Interviewer: The site on this target, a universal stress protein from Burkholderiales, has a lone histidine in a loop. Where does a binder fit around it?

The target sequence is MFKHILVPVDGSKTSMLAVSKAAALAKTFGSAVTAVSVIDPYPFTGVGADFVYGQAQYAHAAAAQANAALDAARNAMTEAGVPVSTVVGEGQPVHDGILRAQQSAGADLIVMGSHGRRGLQRLVLGSVTQRVLGAVHVPVLVVRD

The starting design, a 63-residue minibinder, is MTLISEDDNYYYYQIDDTNLIFAIKKRPDGTFSVAIIVFDDELSPEEIKEIAQLLDDLKELFQ

Backbone model:
């Protein structure tokens, strides 16, 4: 049985679908959940006062967005009666932050959303999802919209 | 379980009588990459049990 599920969240509809599926699975498995929102800690290159000002504004907005996504995930898990922790992760690129969160939490399953194409290409996975699958040594449940 | 597609990376199997897709790739180092793809439908209790059983059966690949 899986003891710890990692759920990457970014506030998108697809990530909230992943939260919903993870809640259902965690109830069945008796698992704890860690929700992670990954931010890019250094999106700008440069120096000077304008760079410092832009970095501070970015950091505030990124943290606010991450915390909003994590709050939504926490509320959903709490309503489902699932033990939950939340983490702001950092990574460049994003999949590195997911990998580090999986290792740090000791998660044995990842449940994540992936935006995909319809029709004959509906099995195509998004680039972040493909990179996570290439890197992790735990199964990944991919929730497609 | 029926093979329905493959690409350069993964073999994709549909789990009979479900919308669940099992994807597997063997990496060059001998480890495995495994995904279960779930679409925007509500998971039935039966589908949750099938996911649980499949993941448990595959657990040894992730030793």
């Amino acid at each position: 049985m899986f003891k710890h599920i990692l759920v990457p969240v970014d506030g998108s509809k697809t990530s909230m679908l992943a939260v919903s599926k993870a809640a259902a699975l965690a109830k069945t498995f008796g698992s704890a959940v860690t929700a992670v929102s990954v931010i890019d800690p250094y999106p700008f290159t440069g120096v000077g006062a304008d760079f410092v000002y832009g970095q501070a504004q970015y950091a505030h907005a990124a943290a606010a967005q991450a915390n909003a996504a994590l709050d939504a995930a926490r509320n959903a898990m709490t309503e489902a009666g699932v033990p939950v922790s939340t983490v702001v992760g950092e990574g460049q690129p994003v999949h590195d932050g997911i990998l580090r969160a999986q290792q740090s939490a000791g998660a044995d399953l990842i449940v994540m959303g992936s935006h995909g194409r319809r029709g004959l290409q509906r099995l195509v996975l998004g680039s972040v999802t493909q990179r996570v699958l290439g890197a992790v040594h735990v199964p990944v449940l991919v929730v497609r919209d | 379980m029926t093979l329905i597609s493959e690409d350069d990376n993964y073999y994709y199997y549909q789990i009979d009588d479900t919308n669940l897709i099992f994807a597997i790739k063997k990496r060059p180092d001998g480890t495995f990459s495994v995904a279960i793809i779930v679409f925007d439908d509500e998971l039935s209790p039966e589908e949750i049990k099938e996911i649980a059983q499949l993941l448990d059966d595959l657990k040894e690949l992730f030793q």

Designer: That histidine, His137, comes just before a target strand running from Val140 to Arg144. The binder's fourth strand pairs with it, while the binder's helix lies over a greasy patch alongside. Every structure and outcome here is a computed prediction, with no laboratory measurement behind it.

Interviewer: Does changing the binder's Ile36 to Glu, Ile37 to Tyr and Val38 to Asp compromise recognition?

Designer: Yes, predicted recognition is severely compromised, and no reliable placement emerges. These fourth-strand residues originally supply backbone hydrogen bonds to the target's Val140, Val142 and Arg144, and side-chain contacts with its Lys21, Leu125 and Leu141. Burying acids there is probably costly, though no substitution is isolated.

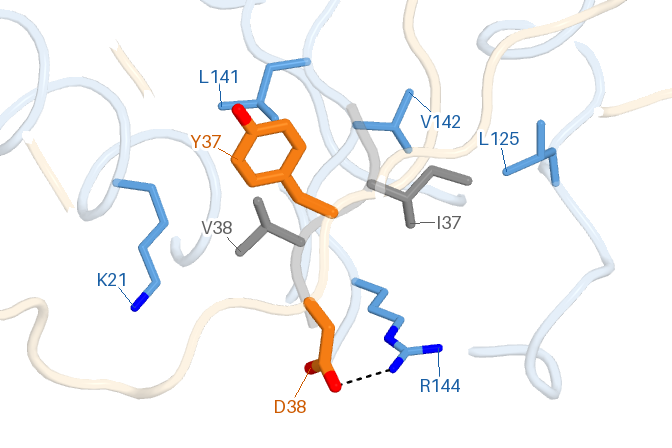
Val38 to Asp and Ile37 to Tyr near the target's Lys21, Leu125, Leu141, Val142 and Arg144, with old side chains gray, new ones orange and target residues blue. Dashes in these pictures mark polar contacts in a single prediction; some don't hold up in repeat predictions, and the text doesn't count them.

Interviewer: Does Arg27 to Glu retain, exceed or fall short of the starting design's binding?

Designer: It falls short in the prediction. From the binder's third strand, arginine hydrogen-bonds to the target's His137 and the backbone of Leu133, Gly134 and Val136. Glutamate makes no lasting contact, presumably because it is shorter and cannot donate to backbone carbonyls.

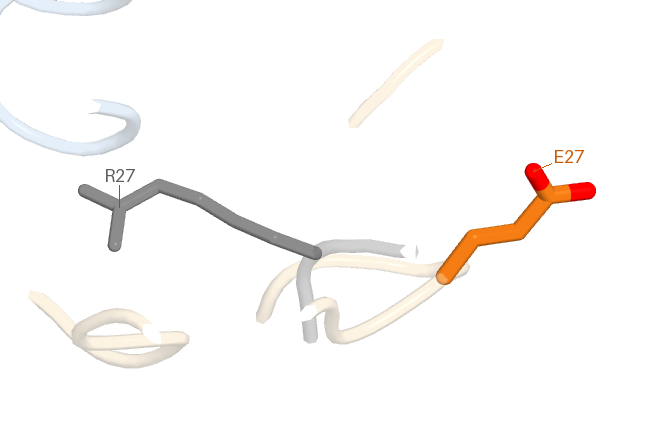
Arg27 to Glu, with the old binder laid onto the new pose and no target residue close enough to draw.

Interviewer: Do Glu42 to Asp and Asp56 to Asn bring about stronger binding?

Designer: No, modelled binding weakens. Loop residue 42 loses its faint touch on the target's Lys21, while Asn56, in the helix, gains a hydrogen bond to the target's Met1 backbone. The binder's Val38 and Leu55 also lose contacts, but the cause is unclear.

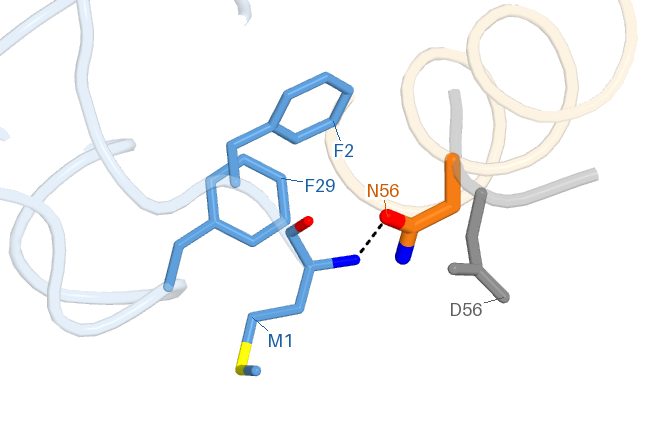
Asp56 to Asn near the target's Met1, Phe2 and Phe29.

Interviewer: Do Asp40 to Glu, Glu42 to Ala and Asp56 to Val weaken or strengthen the grip?

Designer: They weaken the predicted grip. Glu40, in the loop after the fourth strand, adds a salt bridge to the target's Lys13, and Val56 meets its Phe29. However, Ala42 leaves the target's Lys21, and the binder's Val34 loses its backbone bond to Val140. New contacts don't guarantee a better mutant.

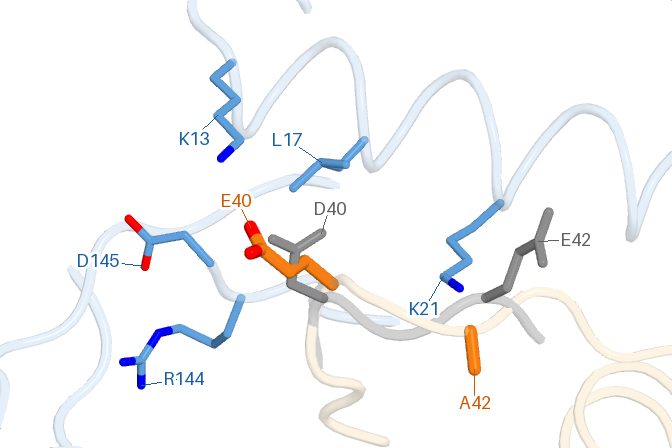
Asp40 to Glu and Glu42 to Ala near the target's Lys13, Leu17, Lys21, Arg144 and Asp145.

Interviewer: Is binding worse or better with Asp41 to Asn?

Designer: Neither; the prediction is essentially unchanged. This loop residue hydrogen-bonds to the target's Lys21 through its backbone either way, which may explain why its charge matters little. The starting design remains the best design so far.

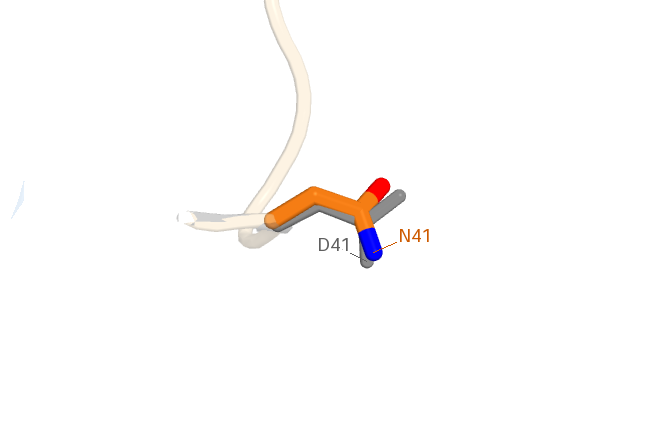
Asp41 to Asn, with no target residue close enough to draw.

Interviewer: What happens with Asp40 to Glu and Phe62 to Val?

Designer: Predicted binding improves, and both carry forward. Glu40 keeps aspartate's contacts with the target's Leu17, Arg144 and Asp145. Near the helix's end, the smaller Val62 still rests against the target's His137, Val138 and Pro139, and adds a backbone hydrogen bond to His137. It may let the helix settle closer, but neither substitution is tested alone.

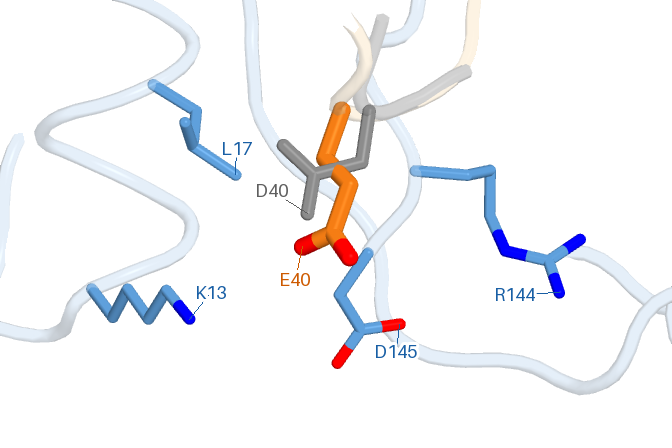
Asp40 to Glu near the target's Lys13, Leu17, Arg144 and Asp145.

Interviewer: Does Val34 to Ala compromise recognition?

Designer: No, computed recognition improves, making this the best design so far. Both side chains only graze the target's Leu133 and Val140, but the binder's neighboring Ala35 now nestles against Val140. A smaller residue may help the fourth strand seat itself.

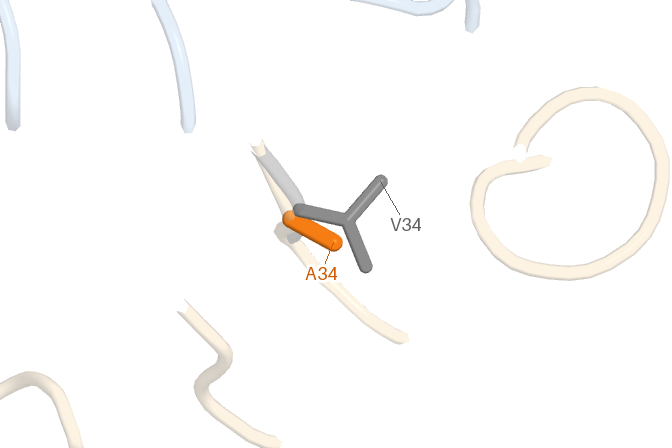
Val34 to Ala, with no target residue close enough to draw.

Interviewer: How does a mutant with Asp8 to Glu and Asp56 to Glu compare?

Designer: It retains about the same predicted binding and isn't adopted. Loop residue 8 stays off the target. The longer Glu56 touches the target's Met1 and Phe2 more fully and hydrogen-bonds to the Met1 backbone, with no evident benefit.

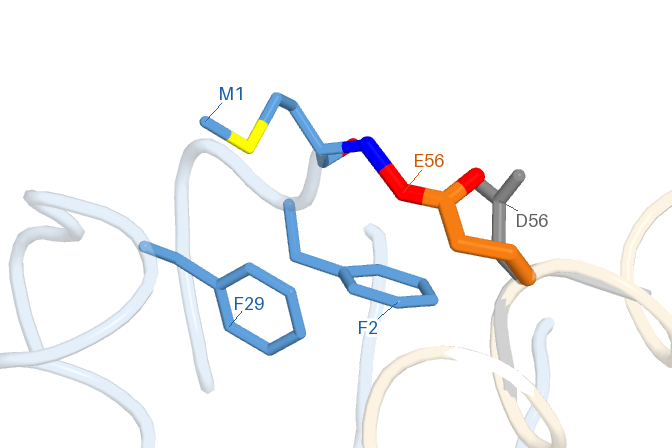
Asp56 to Glu near the target's Met1, Phe2 and Phe29.

Interviewer: Do Tyr12 to Phe, Ile36 to Lys and Glu40 to Pro give stronger binding?

Designer: No, predicted binding weakens drastically, leaving no dependable pose. Tyr12, in the second strand, had touched the target's Leu123 and Leu125, and Ile36 its Leu141. Lysine brings charge to that greasy spot, and proline lacks the backbone hydrogen that Glu40 can offer the target's Arg144. Either could plausibly disrupt the pairing.

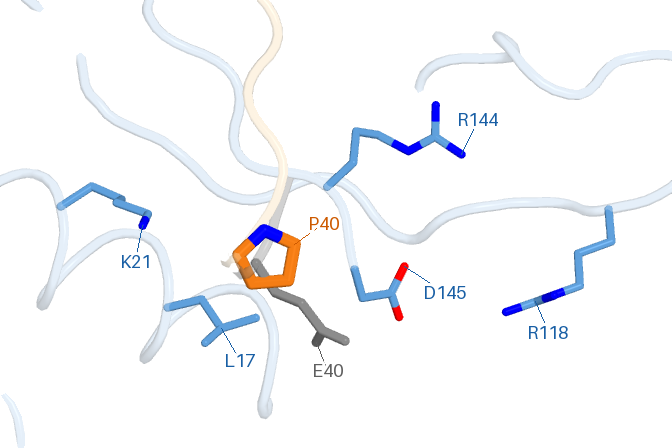
Glu40 to Pro near the target's Leu17, Lys21, Arg144 and Asp145.

Interviewer: Do Asn9 to Leu and Leu55 to Trp loosen or tighten the grip?

Designer: They loosen the modelled grip greatly. Loop residue 9 loses its hydrogen bond to the target's Gln130. In the helix, Leu55 fits among the target's Phe2, Leu109 and Leu141, whereas tryptophan lies against Met1, Phe2 and Pro139. The ring may be too bulky, though the lost bond could also matter.

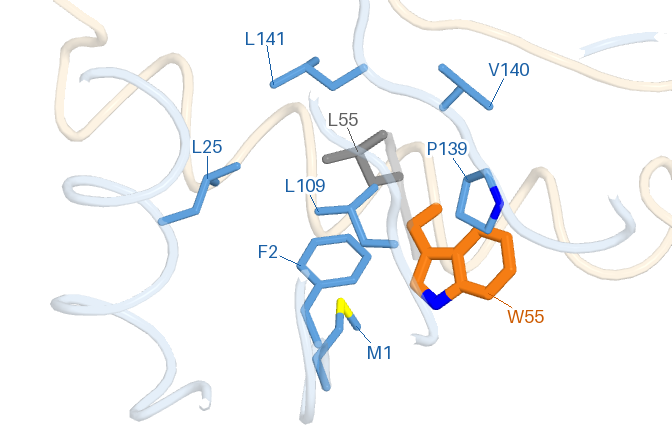
Leu55 to Trp near the target's Met1, Phe2, Leu109, Pro139 and Leu141.

Interviewer: Is binding worse or better with Asp56 to Glu alone?

Designer: Neither, according to the prediction, so aspartate stays. Glutamate again turns a glancing contact into a hydrogen bond with the target's Met1 backbone. A bond to a probably mobile chain end may be worth little.

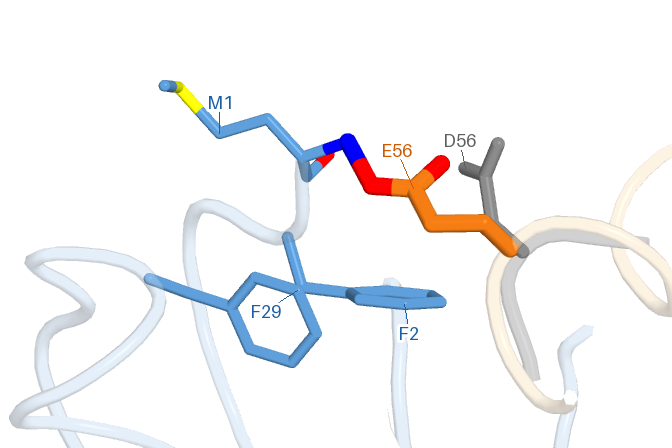
Asp56 to Glu on its own, near the target's Met1, Phe2 and Phe29.

Interviewer: What if we go with Ile37 to Leu and Glu40 to Val?

Designer: Predicted binding gets much weaker. Leu37 keeps the target's Leu125 but loses Arg144. Val40 keeps the backbone bond to Arg144 but gives up the target's Leu17, Lys21 and Asp145. Leucine generally suits strands less well than isoleucine, and valine lacks glutamate's reach, so both may contribute.

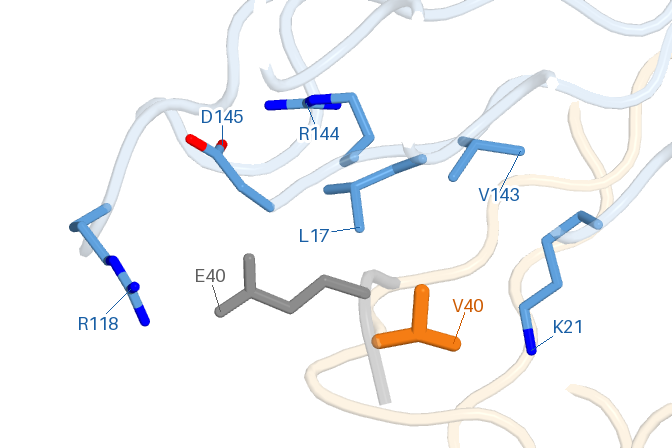
Glu40 to Val near the target's Leu17, Lys21, Arg144 and Asp145.

Interviewer: Does Pro45 to Gln compromise recognition?

Designer: No, computed recognition is unaffected. Neither residue engages the target from this spot early in the helix, and proline stays.

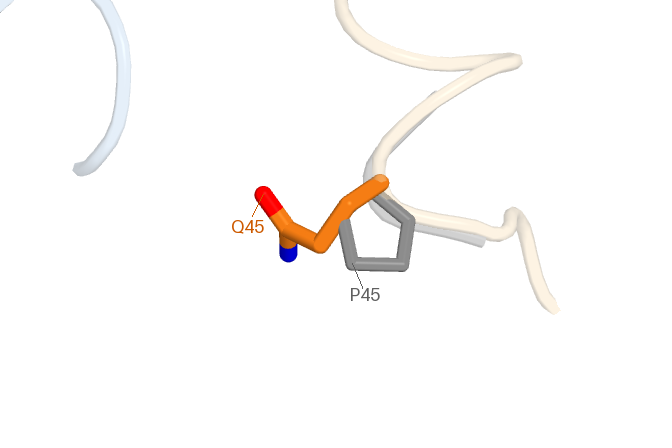
Pro45 to Gln, with no target residue close enough to draw.

Interviewer: How do Phe39 to Gly, Gln53 to Glu and Lys59 to Arg compare with the best design so far?

Designer: This mutant exceeds its predicted binding, and all three carry forward. Loop residue 39 gives up phenylalanine's packing against the target's Arg122 and Arg144. In the helix, residue 53 stays off the target, and Arg59 keeps lysine's contacts with Met1, Phe2 and Pro139. The binder's Ile37, Ile48 and Leu55 gain hydrophobic contacts. Glycine might permit a closer fit, but the credit can't be divided.

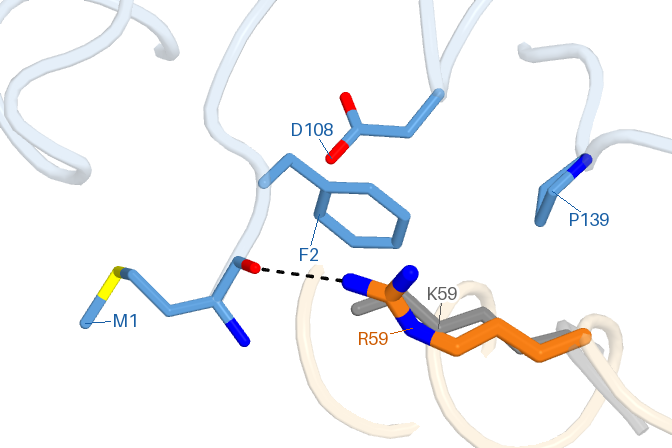
Lys59 to Arg near the target's Met1, Phe2, Asp108 and Pro139.

Interviewer: Do Ser33 to Asp and Asp56 to Glu bring about stronger binding?

Designer: No, modelled binding matches the best design so far, which stays. On the fourth strand, Asp33 touches the target's Leu133 but loses serine's hydrogen bond to it, and the binder's Arg27 loses its bonds to Gly134 and Val136. Glu56 reaches the target's Met1, and Arg59 forms a salt bridge with its Asp108, perhaps compensating.

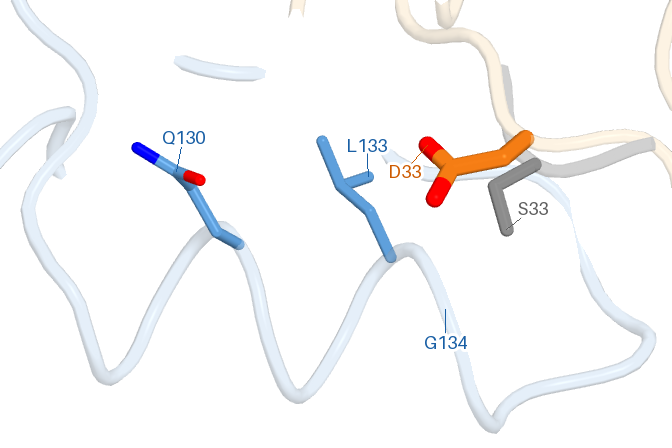
Ser33 to Asp near the target's Gln130, Leu133 and Gly134.

Interviewer: Does Ile15 to Ala, together with Ser33 to Asp and Asp56 to Glu, weaken or strengthen the grip?

Designer: It weakens the predicted grip. Glu56 still reaches the target's Met1, but Asp33 comes away, and Arg27 now loses the target's His137 too. Only Ile15 to Ala separates this mutant from the previous one. Neither residue at that loop position contacts the target, so isoleucine may support the binder's own fold.

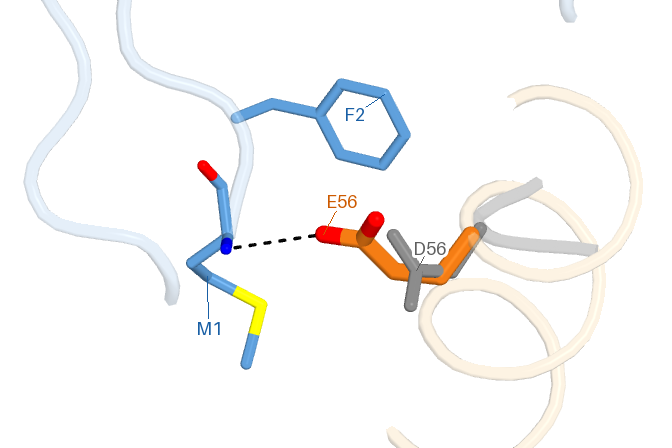
Asp56 to Glu near the target's Met1 and Phe2.

Interviewer: Is binding worse or better with Leu58 to Asn?

Designer: Much worse, in the prediction. Leucine, in the helix, lies against the target's Pro139, while the shorter, polar asparagine makes no lasting contact. Distant contacts with the target's Gln130 and Val142 also vanish, suggesting that leucine steadies the whole arrangement.

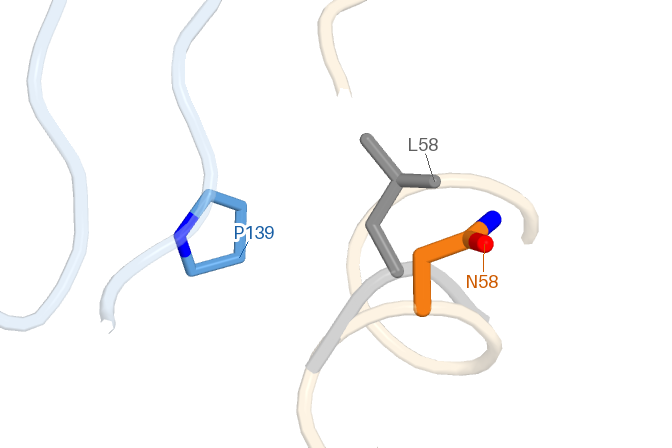
Leu58 to Asn near the target's Pro139.

Interviewer: Which design is best overall?

Designer: The one combining Val34 to Ala, Phe39 to Gly, Asp40 to Glu, Gln53 to Glu, Lys59 to Arg and Phe62 to Val. It is predicted to bind far better than the start, with a confidently modelled interface.

Its sequence is MTLISEDDNYYYYQIDDTNLIFAIKKRPDGTFSAAIIVGEDELSPEEIKEIAELLDDLRELVQ

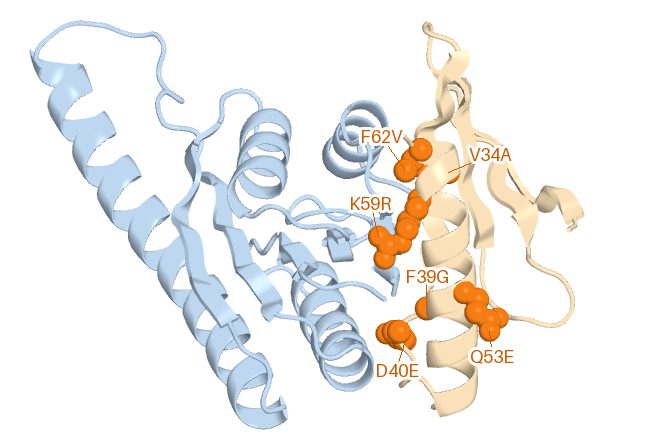
The whole final complex, with the target pale blue, the binder pale orange and side chains that differ from the start as orange spheres.

Interviewer: So what does this target want from a binder?

Designer: The predictions favor a strand paired with the target's Val140 to Arg144, carrying branched hydrophobic residues at binder positions 36 to 38 and a small one at 34. Glu40 follows, reaching the target's Leu17 and, in the final model, Lys13. Arg27 provides a long hydrogen-bond donor for the loop around the target's His137. On the helix, Leu55 and Leu58 cover the patch around the target's Phe2 and Pro139. Gly39, Arg59 and Val62 belong to favored combinations, though their separate worth is unknown.

The predictions disfavor an acid at binder position 27 and a small polar residue at 58. With less certainty, since these come in groups, they warn against charge at 36 or 38, proline or valine at 40, tryptophan at 55 and trimming Ile15. Extra contacts with the target's Met1 offer no predicted gain by themselves.